The starting design was a 77-residue minibinder that laid two helices against a carboxypeptidase regulatory-like domain-containing protein from Pirellulaceae.

Target sequence: MYRFLFSGLVLLVATTSWGCGSQGAFDTSPVHGKVTFEGEPVIEGTIDFLPIAASDSQEMGKPAAATIAEDGTYSAGTYASGDGVVPGRKRVQYSAPLPEDTRENAGKKPSPYVGFEIEPTEIEVQSGDNEIDFVLTKPKKSR

Starting binder: SKEEKKREKLEEIEDQIEKTLEFLVLYAFFMIQELREAEESGVFDEGPFNTLLKRYKALARELRYNIRRYIEVLEED

A model of the two together, with the target as the first chain:
Amino acid sequence: MYRFLFSGLVLLVATTSWGCGSQGAFDTSPVHGKVTFEGEPVIEGTIDFLPIAASDSQEMGKPAAATIAEDGTYSAGTYASGDGVVPGRKRVQYSAPLPEDTRENAGKKPSPYVGFEIEPTEIEVQSGDNEIDFVLTKPKKSR
Amino acid sequence: SKEEKKREKLEEIEDQIEKTLEFLVLYAFFMIQELREAEESGVFDEGPFNTLLKRYKALARELRYNIRRYIEVLEED
């Protein structure tokens, strides 16, 4: 019985806040550029952009990604392909493509870029247009 | 020496695994945030969630690949 009353109350609250500024999706800004390795375009793989917590700043924002096009360009997206990145500091990671585990793909070798590092590894996305180029390097020995 | 080069290979793969794990954890966290937003709004927008899940699956494949590489290097002699 009182579940009925709670459901009705939730509906009323939702309708009363309908016309006041919704706080849904984060605003995004364009992030695009080129990816190269030793001066040549990188034509495959994905770049991930992950929020870095900034002290006293807003929410962390949302992760973004870009698939590198066959001409070596990328355009990052958060909610849809190419729709931009929430402003803020991002940690950047490159991932070479790996085939899905299917019978047809059994034994296929991965991309020669597997394990490659990307530079810069950290960027700041600003409001407005961001043209940022990345360079891949072969993995370095750690430590 | 051969043992030193083997150790260096293992350390390289470990670093790749650690980087991939960090991103997997963050993607999982943001998928949970999408579900919380859906619960609060009463509406589930599958597009953003499915985009995150696609990236998570790709990173999981990379993790599996690097674990296999690690085992293969351990078994070299």

On helix 1, the binder's F23, L26, Y27 and F30 covered a patch formed by target strand residues D48, L50, P51 and Q93 and loop residues K62 and P63. On helix 2, binder R55 formed a salt bridge with target D48, while binder Y65 rested against target loop residues L98, P110 and V114. Other salt bridges reached the target's K62, R91, D101 and K141. All structures and changes in binding described here were computed, not measured.

The first variant carried E11Y on helix 1, and here the mutation kept predicted binding steady. The glutamate had only grazed target S142, and the tyrosine did no more than brush target R143. The ring apparently found little to cover at the end of the target chain, and the starting design remained the best design so far.

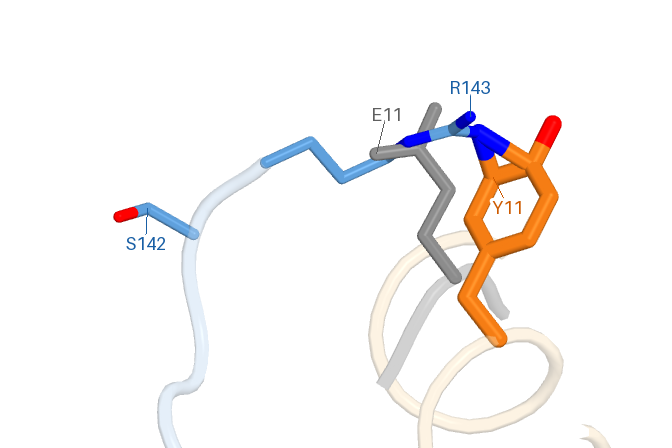
E11Y near target S142 and R143, with the old side chain gray, the new one orange and target residues blue. In every panel, a dashed line is a polar contact in that particular model; the description keeps to bonds found in a majority of the models.

The R64K mutant, on helix 2, honestly looked like a wash in the prediction. Arginine had formed a salt bridge with target D101, whereas lysine made no lasting contact. That bridge seemed to contribute little, and the mutation was not kept.

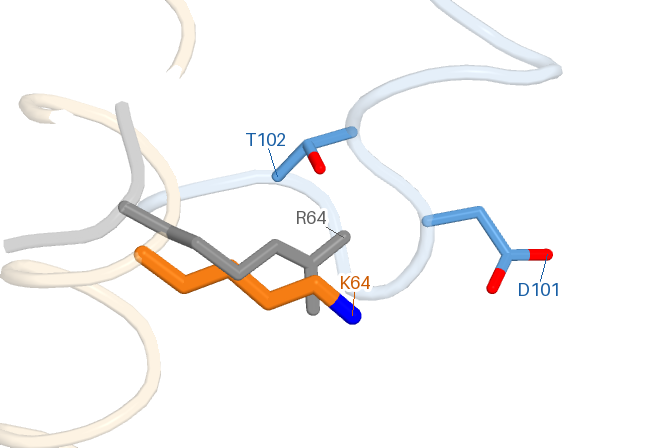
R64K beside target D101 and T102.

Against the target, the F23Y variant was predicted to perform worse than the best design so far. On helix 1, phenylalanine had nestled against target D48, L50 and Q93. Tyrosine hydrogen-bonded to Q93 but let go of the other two, and binder contacts with target A65, S95 and P139 also disappeared. The added hydroxyl probably kept the ring from settling in the same place.

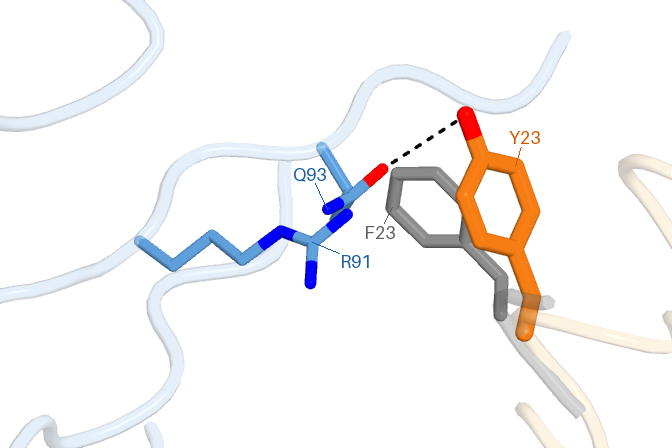
F23Y with target R91 and Q93, the old binder superimposed on the new pose.

After F30R on helix 1, the binder showed a loss in predicted affinity. Phenylalanine had lain against target P51, K62 and P63. The arginine variant could not be placed reliably, so its contacts offered no explanation, although a positive charge would plausibly suit two prolines and a lysine less well than a ring.

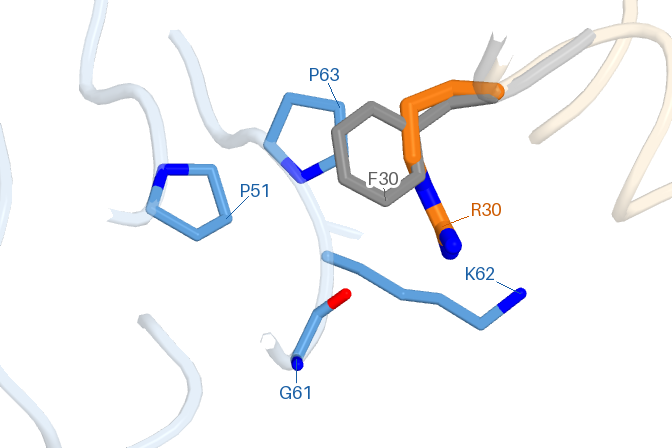
F30R laid onto the earlier design's pose, with target P51, G61, K62 and P63.

The binder bearing R55S underperformed the best design so far in the calculation. From helix 2, arginine had paired with target D48 while leaning on target T46 and A65. Serine retained only a hydrogen bond to D48, suggesting that a short polar group could not replace arginine's charge and reach.

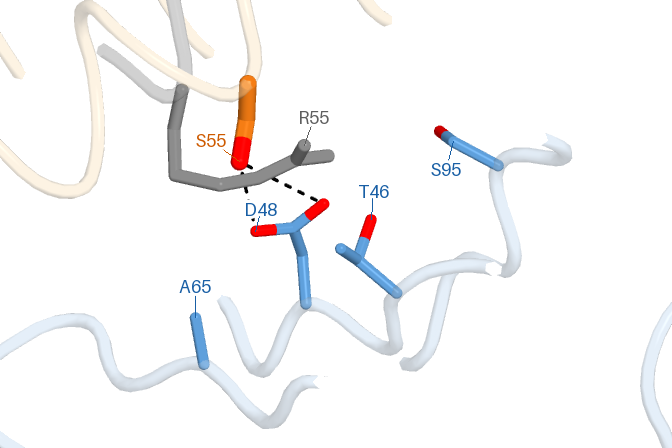
R55S among target T46, D48, A65 and S95.

With T51L on helix 2, the modelled complex seemed more tightly bound. Threonine had scarcely reached target T78 and Y79, but leucine settled against Y79. A longer, nonpolar side chain probably made better use of this aromatic loop residue. T51L was carried forward.

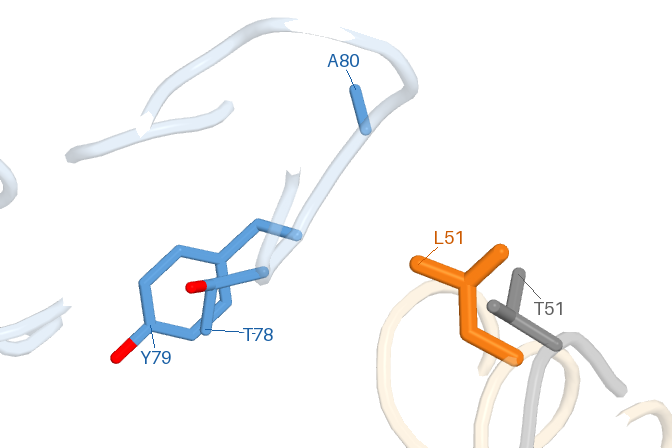
T51L beside target T78, Y79 and A80.

The next variant added L26G on helix 1, and here the mutation raised predicted binding greatly. Leucine had pressed against target L50, which glycine only skimmed. Meanwhile binder F23 gained contact with target V92, and binder F30 took over from binder Y27 against L50. Glycine usually destabilizes a helix, but removing the leucine may have let the neighboring rings seat better. The best design so far became L26G+T51L.

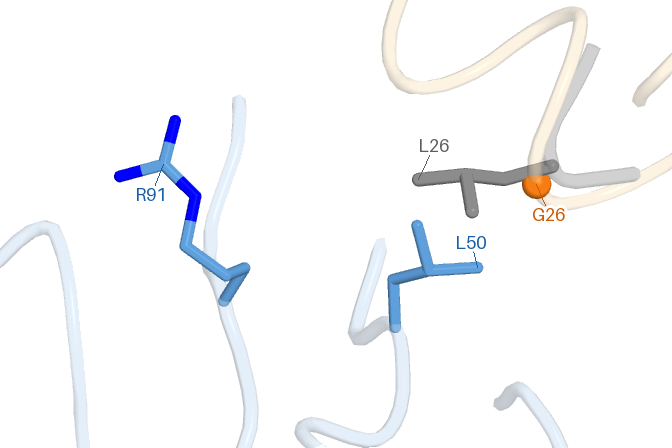
L26G near target L50 and R91.

The F23W mutant looked like a step backward in predicted binding. Tryptophan touched the same target residues that phenylalanine now did: D48, L50, R91, V92 and Q93. Binder Y27 regained target L50, but the salt bridges from binder K19 to target E117 and from binder R68 to target D101 were lost. The larger ring may have strained the surrounding fit, though its own contacts did not explain the decline.

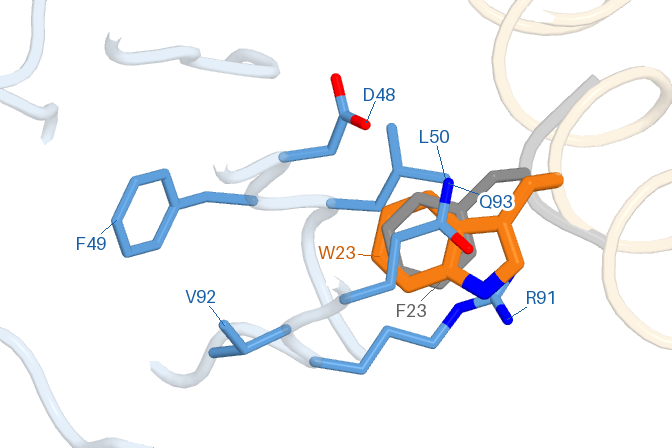
F23W with target D48, F49, L50, R91, V92 and Q93.

Against the target, the E8I variant was computed to perform on par with the best design so far. Near the start of helix 1, glutamate had been resting on target S142, and isoleucine rested on target K141 instead. Exchanging one contact with the target's tail for another seemed to matter little, and the glutamate stayed.

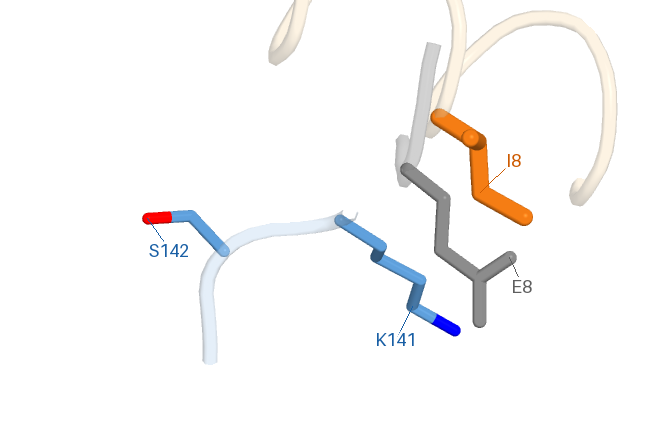
E8I next to target K141 and S142.

After R68K on helix 2, the binder's expected affinity was about level with the best design so far. Lysine did not maintain arginine's salt bridge to target D101, and binder R64 lost its bridge to that residue too. Charge pairs can add little when water competes for both partners, which may have been the case here. The mutation was set aside.

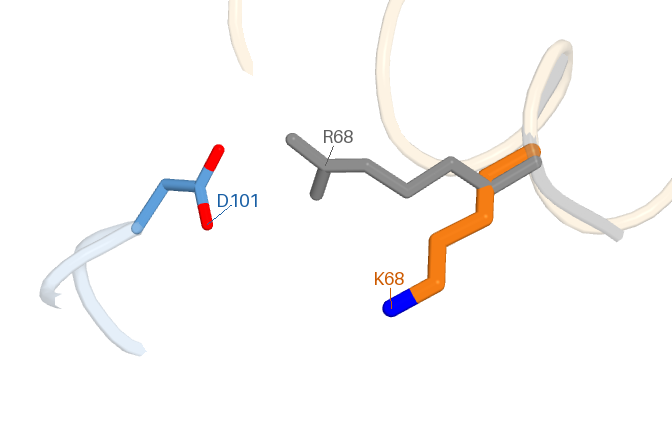
R68K and target D101.

The binder bearing F23P was predicted to underperform the best design so far by a wide margin. Of the target patch beneath the phenylalanine, proline reached only Q93. Binder Y27 replaced binder F30 against target L50, and binder E12 left target P139. Proline both removes the aromatic surface and lacks the backbone hydrogen that a helix uses for bonding, so either effect could have contributed.

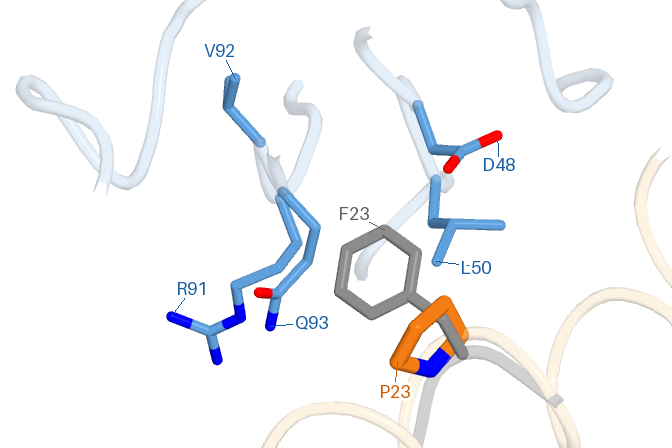
F23P with target D48, L50, R91, V92 and Q93.

With E37T on helix 1, the modelled complex seemed just as tightly bound. Glutamate's salt bridge to target K62 vanished, and threonine found no stable partner. Binder E34 also paired with that lysine, perhaps making the lost bridge redundant. The mutation was not adopted.

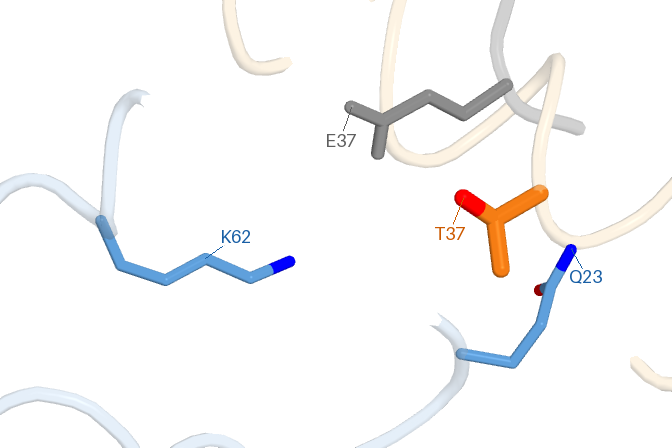
E37T near target Q23 and K62.

The next variant carried F23Q, and here the mutation lowered predicted binding sharply. Glutamine hydrogen-bonded to target D48 and Q93 and still touched target L50, but lacked the ring's contacts with target R91 and V92. The binder shifted, losing among other contacts the salt bridge from its E22 to target R91. New hydrogen bonds apparently could not repay the loss of a broad nonpolar face.

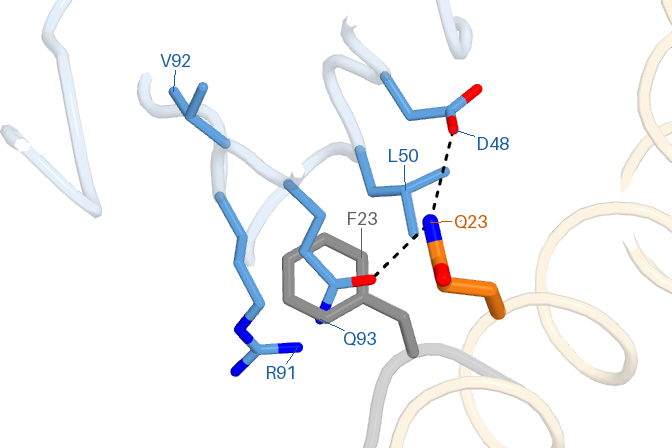
F23Q among target D48, L50, R91, V92 and Q93.

Frankly, the F23R mutant looked like a large step backward in the prediction. Arginine hydrogen-bonded to target Q93 and the backbone of target Y94, but abandoned the rest of phenylalanine's patch. The binder moved, its E22 parted from target R91, and its Y27 and F30 came off target P63. Despite some new contacts elsewhere, a flexible, charged chain seemed a poor substitute for the ring.

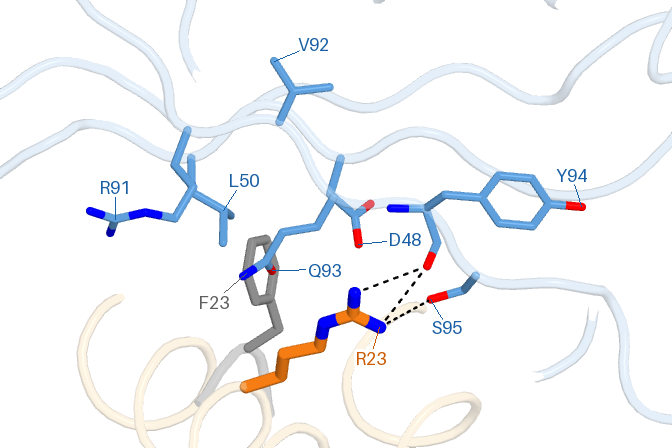
F23R with target D48, L50 and R91 through S95.

Against the target, the E12D variant was predicted to perform about as well as the best design so far. On helix 1, glutamate had touched target P139, and the shorter aspartate touched target K141 instead. The target's tail again seemed indifferent to the exact contact, and the glutamate was retained.

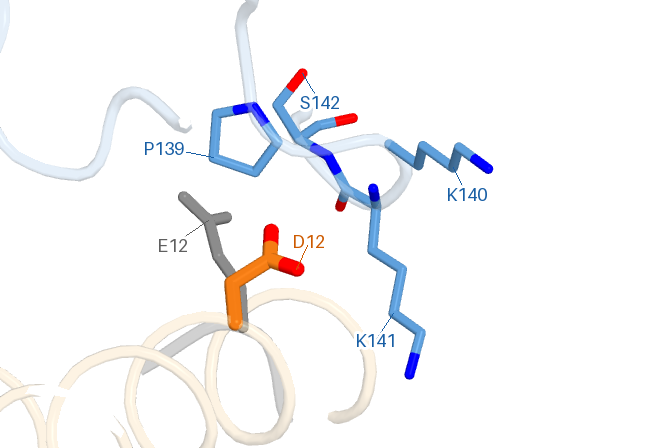
E12D alongside target P139, K140, K141 and S142.

After F23L, the binder showed a large loss in computed affinity. Leucine kept phenylalanine's contacts with target D48, L50 and Q93, but not those with R91 and V92. The pose changed, adding polar links to target K141 and Q93 while separating binder F30, R55 and R61 from target L50, A65 and E100, respectively. Being hydrophobic was apparently not enough, and the ring's flat shape and reach probably mattered too.

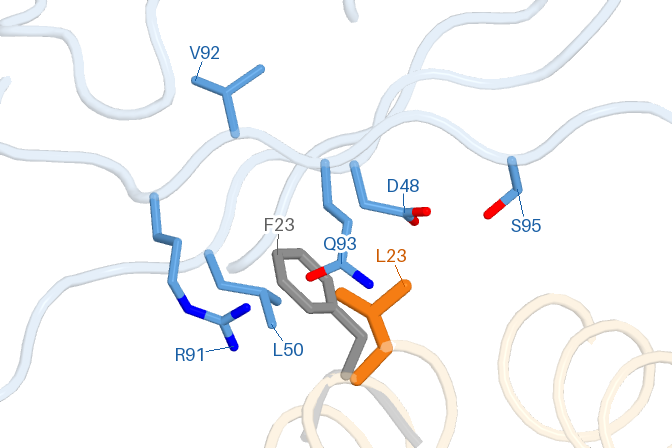
F23L with target D48, L50, R91, V92, Q93 and S95.

The binder bearing L59F outperformed the best design so far in predicted binding. From helix 2, leucine had made only glancing contact with target D48, Q93 and S95. Phenylalanine sat against D48 and Q93, although binder E62 lost its hydrogen bond to target S95. The larger ring likely filled spare room over the strands that binder F23 also covered. L59F was carried forward alongside L26G+T51L.

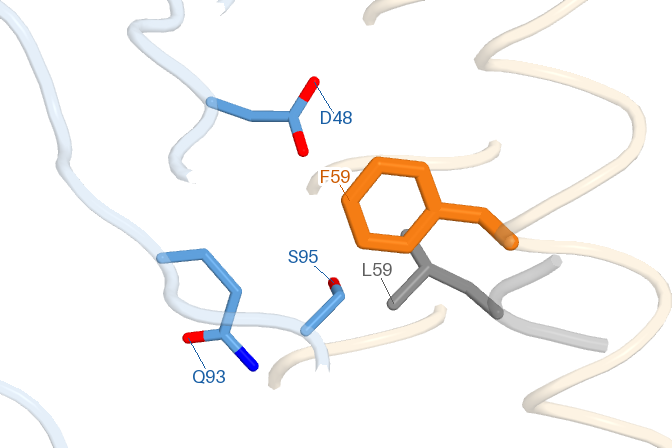
L59F beside target D48, Q93 and S95.

With Q33F on helix 1, the computed complex seemed about as tightly bound as before. Neither glutamine nor phenylalanine held a persistent contact with the target, so the added ring presumably had nothing to bury itself against. The mutation was left out.

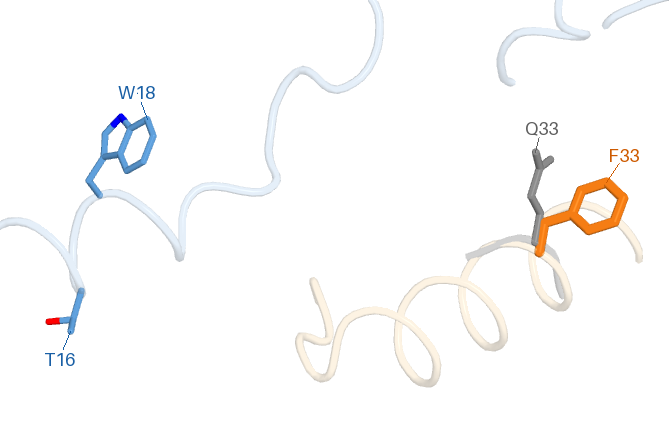
Q33F shown with target T16 and W18.

Another helix 1 variant carried K19R, and here the mutation left predicted binding about the same. Arginine preserved lysine's salt bridge to target E117 and also lay against E117 and target Q93, while binder Y65 gained contact with target P110. These extra contacts brought no clear benefit, suggesting that either positive side chain served, and the lysine stayed.

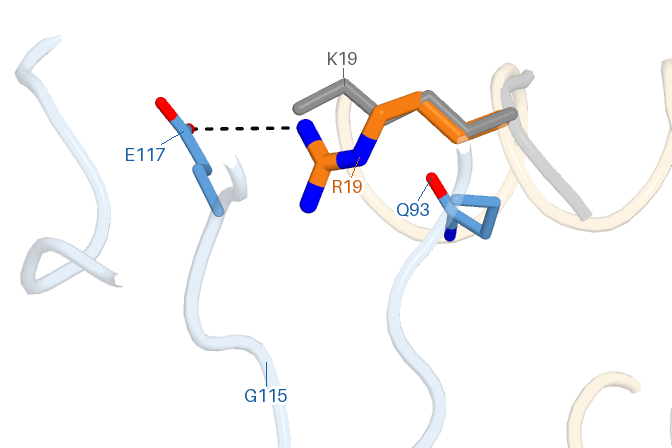
K19R near target Q93, G115 and E117.

The best design overall was L26G+T51L+L59F. It was predicted to bind far better than the starting design, and its interface was modelled with confidence.

Final binder: SKEEKKREKLEEIEDQIEKTLEFLVGYAFFMIQELREAEESGVFDEGPFNLLLKRYKAFARELRYNIRRYIEVLEED

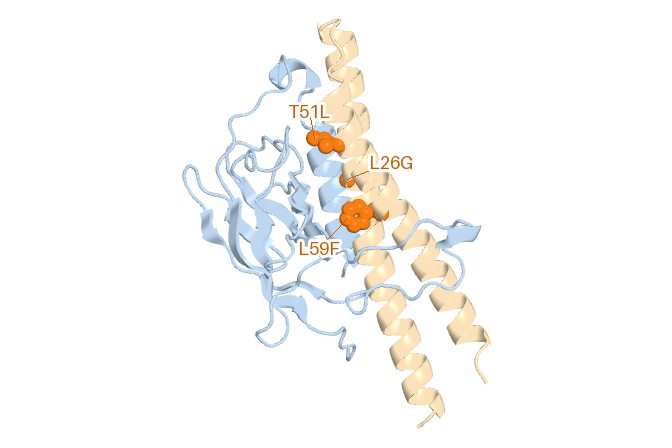
The whole final complex, with the target pale blue, the binder pale orange and the mutations L26G+T51L+L59F as orange spheres.

For this target, the predictions favored closely fitted aromatic rings over the strand surface around its D48, L50 and Q93. Binder position 23 did best with phenylalanine: tyrosine and tryptophan were worse, and leucine, glutamine, arginine and proline were far worse. Phenylalanine at binder position 59 covered part of the same surface, and glycine at 26 was strongly preferred to leucine, probably because it left room for nearby rings. Around this center, the predictions favored phenylalanine at binder position 30 against target P51 and P63, leucine at 51 against target Y79, and arginine at 55 paired with target D48.

The changes to avoid were replacing the binder's F23, restoring leucine at 26, putting arginine at 30 and shortening R55 to serine. The mutations tried at binder positions 8, 11, 12, 19, 33, 37, 64 and 68 made little difference, even when salt bridges were lost. Predicted binding depended much more on the fit over the target's strands and neighboring loops than on these outlying contacts.